# Side-chain substitutions in an antibody Fv directed at a response regulatory domain

The target is a response regulatory domain-containing protein from Gammaproteobacteria.

Target sequence: MNDNTNIIIVDDDPAHIALVKRNLSKCGLAKNITTFNSGQQVLDFVYNKGEFAEQSPPQQILILLDINMPGINGIEVLKTLKNQVASQHIPVIMLTTSDDPAEIDTCFQLGCNAYLVKPVEHQQFAEKIQELGHFLTATQIPRFVS

Starting Fv, with heavy chain (HC) and light chain (LC) each numbered sequentially: VH: QVQLQESGPGLVAPSQSLSITCTVSGFSLTSSAVNWVRQPPGKGLEWLGMIEPKGDTHYNSALKSRLSISKDNSKSQVFLKMNSLHTDDTARYYCARLSLKILSYWGQGTTVTVSS VL: DIVLTQSPASLSASVGETVTITCRASGNIDFYLAWYQQKQGKSPQLLVYYEDNLADGVPSRFSGSGSGTQYSLKINSLQPDDFGSYYCQHAENSIVTFGGGTKLEIK

The two are predicted to dock like this:
């Protein structure tokens, strides 16, 4: 992953956001992390609406997306992103506490790129996120193609 | 929205038992621990205990013999029971969600008065 | 079990002043220290967590700091809405511990 890639963390739980950010920063990914606490915020960001009117999204983004959020949940966000030509290329990694096989299958059918289950225990959580961070530093992601 | 709401009896006589229900929404009881905290009038916060996602319970050692915490995951409810009430148990009782060591969301609390 | 010793127990200050509240842990708690604000008659609310992260909607005049066993909450330029009680908290080994609290009053 290059320095121009923006990692977007979407989760309504402030503890999860802070530990994901902290552990990705340990992998050298700190420069380009943006966080949102709702599904509506990330959709507004991607589509230049609401508080993000007059902003262009970065050309390379990767979304780490929680499912269980009040309002627009992560499955609804994933579905919206993958049904639009302008956003369907954006890689989406589900990062969520749900391990339900039916939800996993649904997310892959909707087009998520990976599905990771967040452990509830804080040391295992940190280890899982560091594994993700190492994987991300070794990978290439798509650019926006206008 | 993540919400927690306590429902309790208000007034209880000494030596009786207290039962309080915490109803939660916006998160699953299988992913986060729920804690009980009380605050006597004019005093600080006192942790009572918690129930973990898998159902294990932990209690304040000073109160352990009188406390029982249980839950019903399908109803999104956590239950606090305290036996052998004293007037010193008069307090506001809160439930709160613990996630990764942080009590990020609290109920409004319910006041319980223990009096003859 | 970890014991949190919070000081001062009470503090009088004027609007516009800067105050600092401390929380000392009986053992190393790394960065797993949270601060809660409780206004009169309200439930506690998360203010600062993991030592120095501000909760959503908390003004930047609040700041947390510390490491190991010694932690502080600093409030710059006190506003009328800042008066109330403040608690530090740690969780370890399925035990939650609160500091004794600091009551911040208008002078």

All structures and binding outcomes here are computational predictions, and none has been measured.

## The heavy-chain loops and CDR-L3

The first trial, HC Ser31→Asn + HC Ile102→Met, makes the predicted hold on the target far looser. In the starting design, HC Ser31 of CDR-H1 rests against target Thr97, and HC Ile102 of CDR-H3 against target Ala15. The variant cannot be placed reliably on the target. The longer side chains may fit poorly, but neither can be blamed individually, and the starting design remains the baseline.

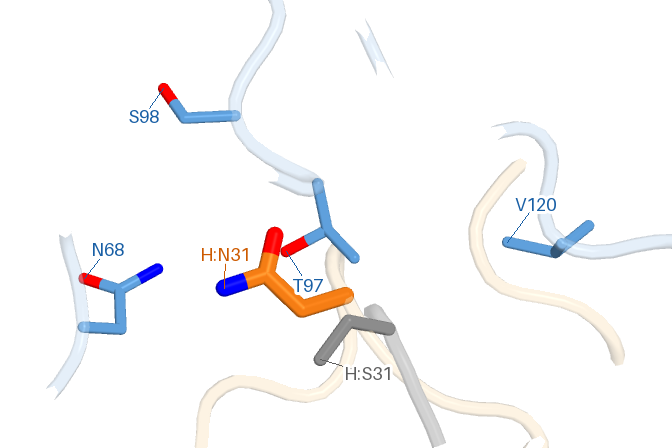
HC Ser31→Asn near target Asn68, Thr97, Ser98 and Val120, with the old side chain in gray, the new in orange and target residues in blue. Here and below, any dashes link polar atoms that lie close in one sampled model; only those that persist from model to model count as bonds in the text.

Upon LC Ala91→Glu, the complex is predicted to form more readily. Neither side chain at this CDR-L3 position makes a persistent contact with the target here. Elsewhere, LC Glu51 gains a salt bridge to target Arg22 while HC Ser31 leaves target Thr97, which suggests an indirect benefit through a shift in how the Fv sits. LC Glu91 enters the baseline.

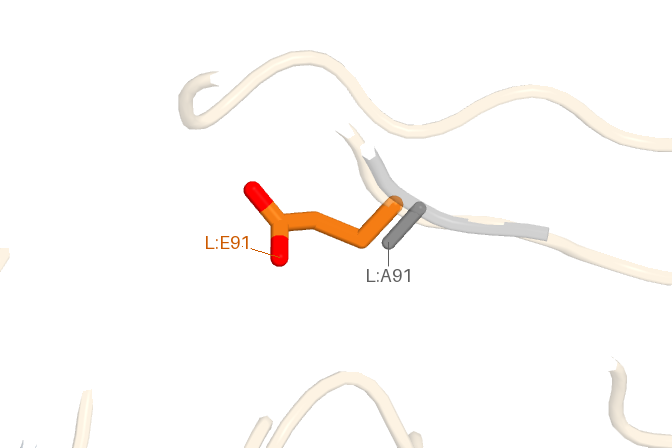
LC Ala91→Glu, with no target residue near enough to be drawn.

The modelled grip of the HC Glu52→Tyr variant loosens. This CDR-H2 position has no stable target contact before or after, but the bridge from LC Glu51 to target Arg22 disappears. Any link between the two events is presumably indirect, and the baseline is unchanged.

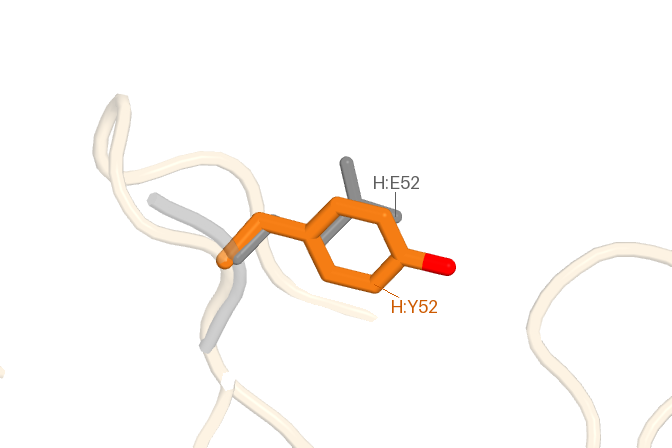
HC Glu52→Tyr, with no target residue in drawing range.

With HC Lys101→Gly, the predicted hold is tighter. The CDR-H3 lysine lies against target His122, which the glycine only grazes. Salt bridges appear from HC Lys54 to target Asp99 and from LC Asp52 to target Arg22, and LC Tyr32 reaches target Leu19. In exchange, HC Ile102 and HC Ser104 lose their packing against target Ala15 and Pro14 respectively, and HC Tyr105 loses its hydrogen bond to the backbone of target Asp12. Removing a long side chain and freeing the backbone may let the surrounding loops settle more favorably. HC Gly101 is carried forward.

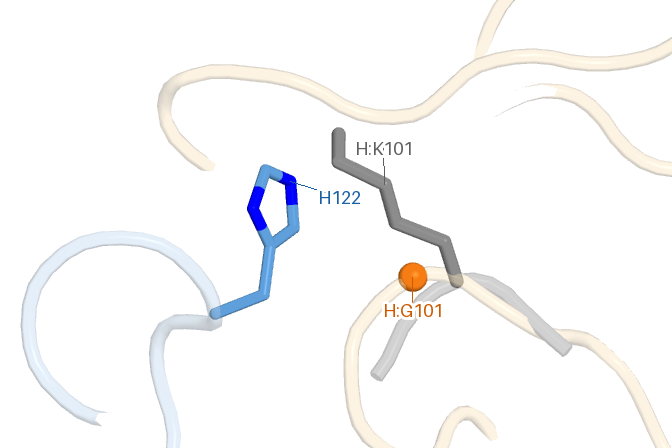
HC Lys101→Gly beside target His122.

## CDR-H3 and the light chain along the target's Pro14–Arg22 helix

Upon HC Arg97→Leu + LC Asp52→Asn, the complex is expected to form far less readily. Both substitutions remove a charge, and with it a salt bridge: to target Asp13 from CDR-H3, and to target Arg22 from CDR-L2. Neither new residue engages the target. The HC Lys54 bridge and the hydrogen bond from HC Ser99 to target Asp13 also vanish. New bridges from LC Asp30 to target Arg22 and Lys26 apparently fail to compensate, and the pair is discarded.

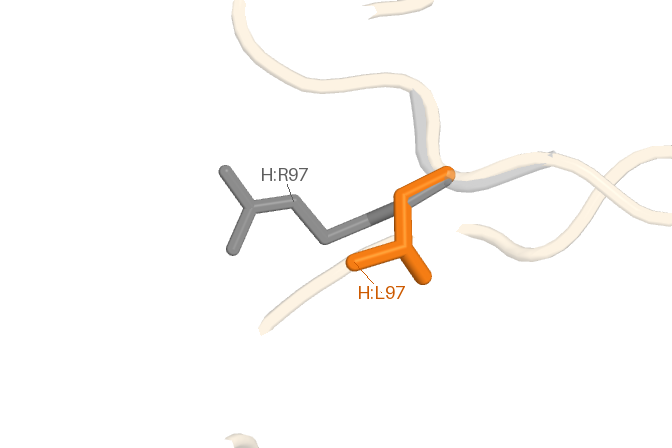
HC Arg97→Leu, with the old binder superposed on the new pose and no target residue close enough to show.

The computed grip of the HC Ser99→Asp variant loosens. The CDR-H3 serine hydrogen-bonds to target Asp13 and His16, whereas the aspartate holds neither. The bridges made by HC Arg97 and LC Asp52 are also lost, although LC Asp30 again pairs with target Arg22 and Lys26. A carboxylate cannot replace a hydroxyl as a hydrogen-bond donor to target Asp13, which plausibly contributes to the loss. The baseline keeps serine.

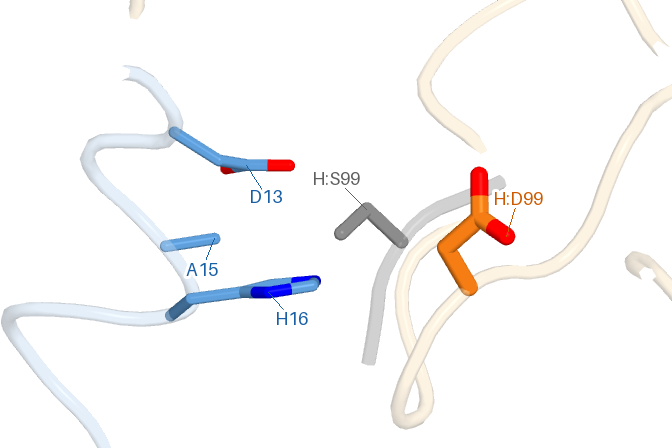
HC Ser99→Asp with target Asp13, Ala15 and His16.

The effect of HC Leu100→Ile + LC Tyr50→Ser is a far looser predicted hold. HC Leu100 of CDR-H3 nestles among target His16, Leu19, His122 and Phe125. LC Tyr50 of CDR-L2 covers target Ala15, Ala18 and Leu19 and makes a backbone hydrogen bond to target Arg22. No dependable pose emerges for the variant. Branching nearer the backbone could spoil the leucine's fit, and serine is too small to cover the same nonpolar surface, but the trial does not separate these effects. Neither substitution is kept.

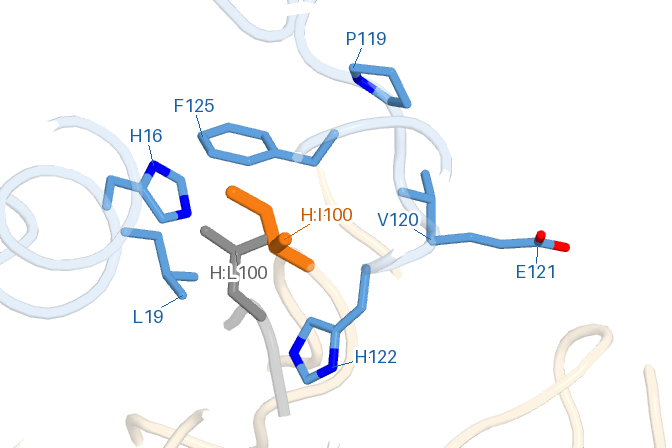
HC Leu100→Ile among target residues including His16, Leu19, His122 and Phe125.

Upon HC Ser99→Glu + LC Tyr49→Phe, the modelled complex forms about as readily as before. The glutamate gives up the serine's hydrogen bonds and brings a like charge close to target Asp13. The framework phenylalanine keeps the tyrosine's contact with target Pro14 and adds target Ala15. The bridges of HC Lys54, HC Arg97 and LC Asp52 give way to those of LC Asp30 with target Arg22 and Lys26. Better nonpolar packing may offset an unfavorable charge, although neither substitution is tested alone. The baseline stands.

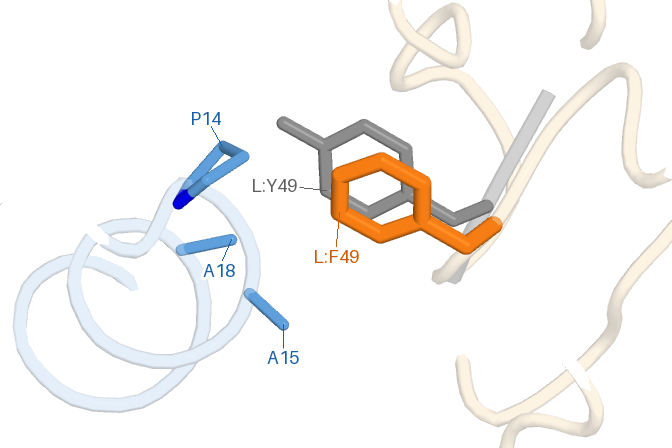
LC Tyr49→Phe with target Pro14, Ala15 and Ala18.

## The rim and the light-chain aromatic patch

The predicted grip of the HC Asp56→Ser + LC Ser94→Gly variant neither tightens nor loosens appreciably. These positions, in CDR-H2 and CDR-L3, make no lasting target contact in either form, which is consistent with the neutral result. The pair is not adopted.

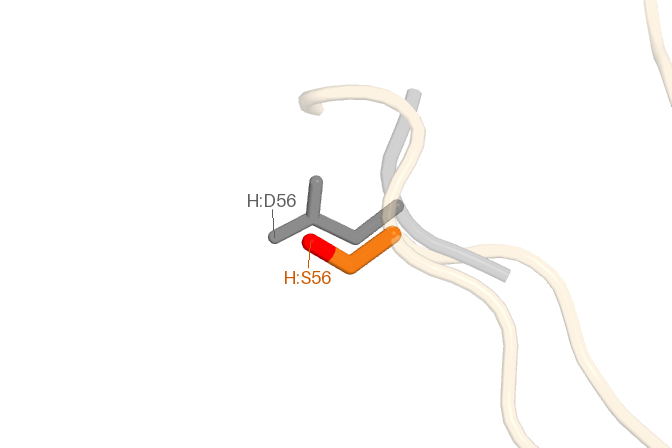
HC Asp56→Ser, with no target residue near enough to appear.

With LC Tyr32→Arg + LC Tyr50→Leu, the computed hold is far looser. In the baseline, LC Tyr32 of CDR-L1 spans target Leu19 and His122, while LC Tyr50 lies over target Ala15, Ala18 and Leu19. The variant's placement is too uncertain to assign new contacts. Removing both rings and introducing a charge probably suits this largely nonpolar surface poorly, and both tyrosines stay.

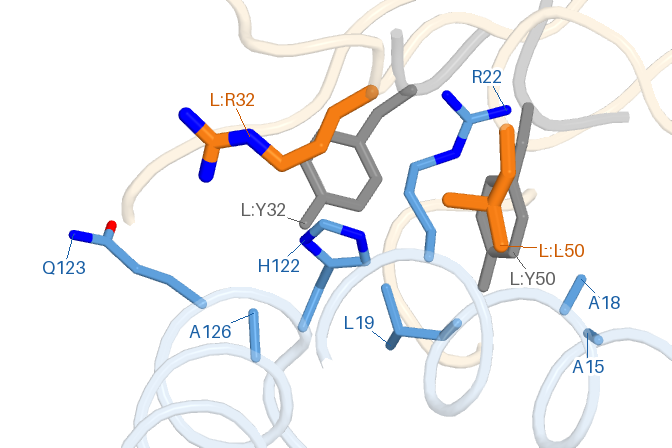
LC Tyr32→Arg + LC Tyr50→Leu with target residues including Ala15, Ala18, Leu19, Arg22 and His122.

Upon HC Arg97→Leu + HC Ile102→Tyr, the complex is predicted to form far less readily. The tyrosine settles against target Ala15, which the isoleucine now only brushes, but the leucine cannot pair with target Asp13. The bridge from LC Asp52 to target Arg22 is lost as well. Both trials containing HC Leu97 fare badly, which casts suspicion on it without isolating it. The baseline is retained.

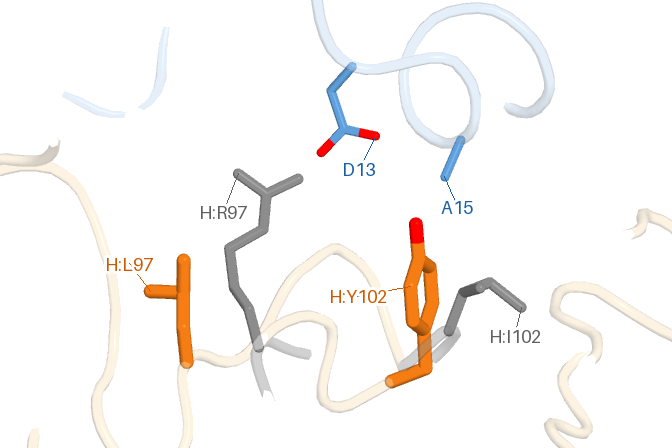
HC Arg97→Leu + HC Ile102→Tyr with target Asp13 and Ala15.

The expected grip of the LC Tyr49→His + LC Glu92→Lys variant loosens. The histidine still meets target Pro14, while the CDR-L3 lysine loses the glutamate's marginal contact with target His122. HC Ile102 regains its packing against target Ala15, and a close approach of like charges between LC Glu91 and target Glu121 is relieved. These contacts do not readily explain the decline, though a smaller, more polar ring may cover the proline less well. The pair is set aside.

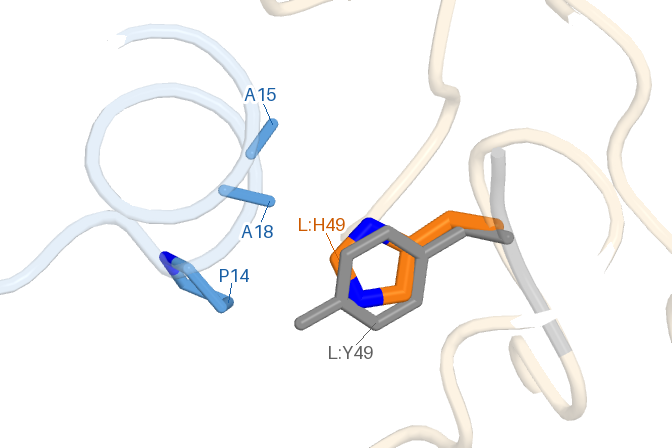
LC Tyr49→His beside target Pro14, Ala15 and Ala18.

## CDR-H2 and the base of CDR-H3

The effect of HC Glu52→Tyr + HC Ser104→Phe is a tighter predicted hold. Neither original residue contacts the target consistently in the baseline. The new CDR-H2 tyrosine leans on target Val120 and the CDR-H3 phenylalanine covers target Pro14 and Ala15, while HC Ser99 loses its hydrogen bond to target His16. Burial of more nonpolar surface is a likely source of the gain. HC Tyr52 alone is unfavorable on an earlier baseline, where it makes no such contact, so its value may depend on HC Gly101 or HC Phe104. The credit cannot be divided, and both substitutions join the baseline.

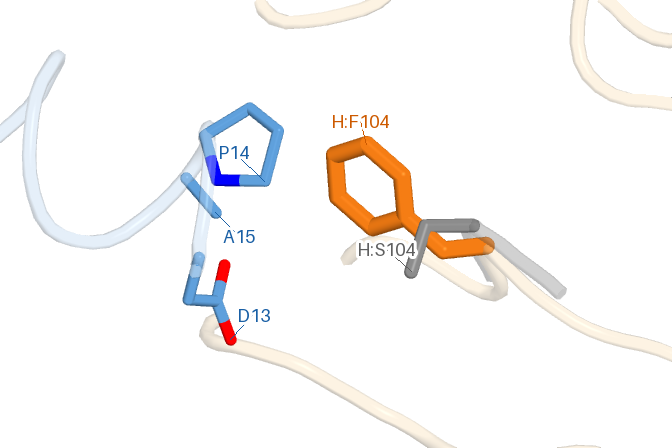
HC Ser104→Phe with target Asp13, Pro14 and Ala15.

Upon HC Asp56→Ser alone, the modelled complex forms about as readily as the baseline. As in the earlier paired trial, neither side chain engages the target, so this charge appears dispensable. The substitution is not carried forward.

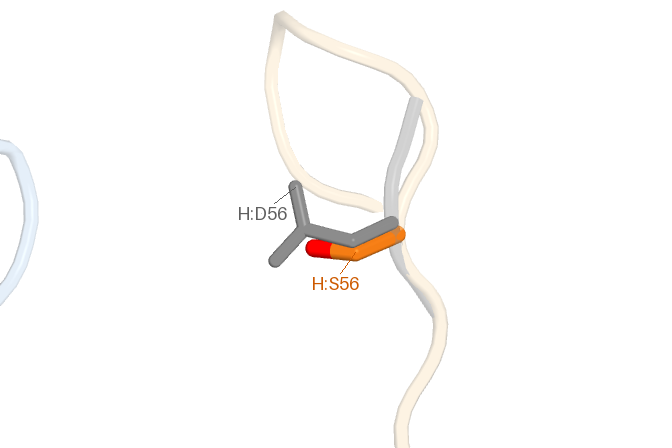
HC Asp56→Ser, with no target residue within drawing distance.

## Light-chain positions 32 and 49

The computed grip of the LC Tyr32→Ile variant is essentially unchanged. Isoleucine keeps the contact with target His122 but not that with target Leu19, and LC Tyr50 also parts from that leucine. An aromatic ring therefore seems unnecessary at LC position 32, though the baseline keeps its tyrosine.

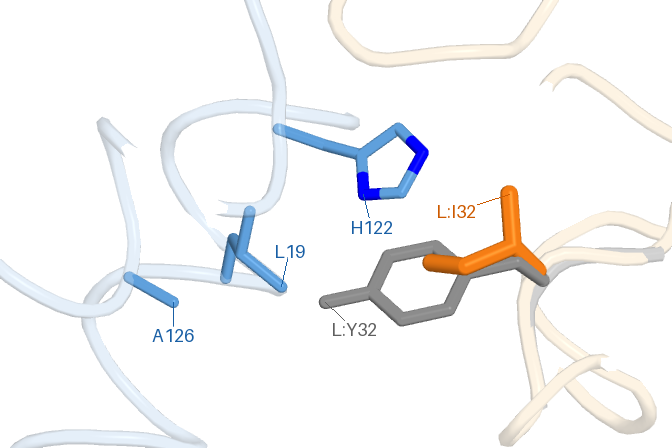
LC Tyr32→Ile with target Leu19, His122 and Ala126.

With LC Tyr49→Lys, the predicted hold is far looser. The tyrosine lies against target Pro14, whereas the lysine scarcely reaches it, and a new bridge from LC Asp30 to target Arg22 does not make up the difference. Aromatic faces pack well against proline rings, and a flexible, charged chain is probably a poor replacement. This reading also fits the paired trials with phenylalanine and the more polar histidine. LC Tyr49 is retained.

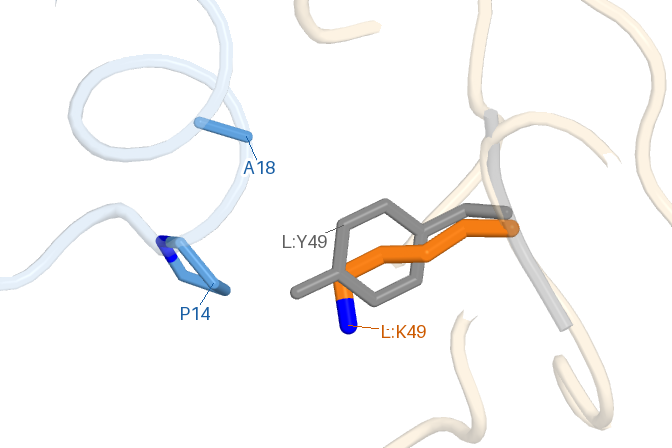
LC Tyr49→Lys near target Pro14 and Ala18.

Upon LC Tyr32→Phe, the complex is expected to form less readily. Phenylalanine touches target Leu19 and His122 just as tyrosine does, so the contacts leave the result unexplained. A simple need for the hydroxyl is unlikely, since isoleucine also lacks it and is tolerated. The baseline is unchanged.

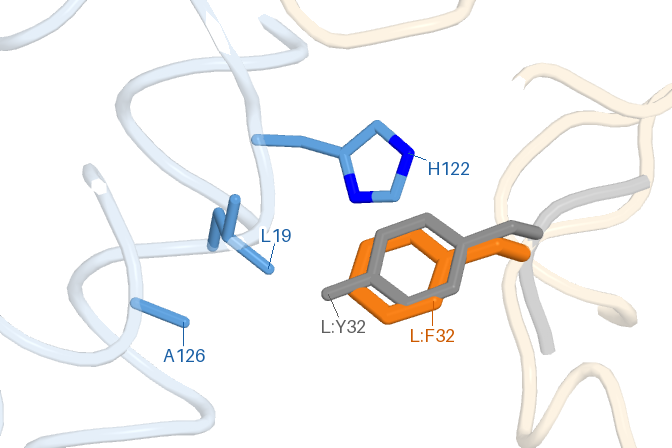
LC Tyr32→Phe with target Leu19, His122 and Ala126.

## The interface as a whole

The best design carries HC Glu52→Tyr + HC Lys101→Gly + HC Ser104→Phe + LC Ala91→Glu. It is predicted to bind far better than the starting Fv, and its interface is modelled with confidence.

Final sequence: VH: QVQLQESGPGLVAPSQSLSITCTVSGFSLTSSAVNWVRQPPGKGLEWLGMIYPKGDTHYNSALKSRLSISKDNSKSQVFLKMNSLHTDDTARYYCARLSLGILFYWGQGTTVTVSS VL: DIVLTQSPASLSASVGETVTITCRASGNIDFYLAWYQQKQGKSPQLLVYYEDNLADGVPSRFSGSGSGTQYSLKINSLQPDDFGSYYCQHEENSIVTFGGGTKLEIK

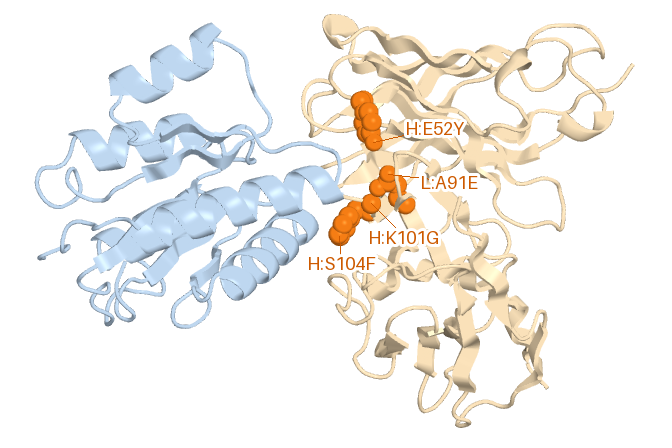
The whole final complex, with the target in pale blue, the binder in pale orange and side chains that differ from the start as orange spheres.

The predictions favor a binder that covers the target's nonpolar helical surface. At the center, HC Leu100 sits among target Ala15, His16, Leu19, His122 and Phe125. Aromatic residues surround it: LC Tyr49 and HC Phe104 on target Pro14, LC Tyr50 on target Ala15, Ala18 and Leu19, and LC Phe31 on target Leu19 and Arg22. LC position 32, facing target His122, accepts tyrosine or isoleucine, and glycine is preferred to lysine at HC position 101. HC Tyr52 and HC Pro53 extend the packing to target Val120.

Around this core, the favored polar residues are HC Ser99, whose hydroxyl suits target Asp13, and HC Lys54, which pairs with target Asp99. LC Glu91 hydrogen-bonds to target His122 in the final model despite the nearby negative charge of target Glu121. Arginine remains the safer choice at HC position 97, although its salt bridge is not among the final contacts.

The predictions argue against lysine at LC position 49, aspartate at HC position 99 and phenylalanine at LC position 32. On the less direct evidence of paired substitutions, they also discourage replacing HC Arg97, HC Leu100, HC Ile102 or LC Tyr50. New salt bridges accompany both gains and losses, so they are best judged alongside the packing and hydrogen bonds that a design preserves.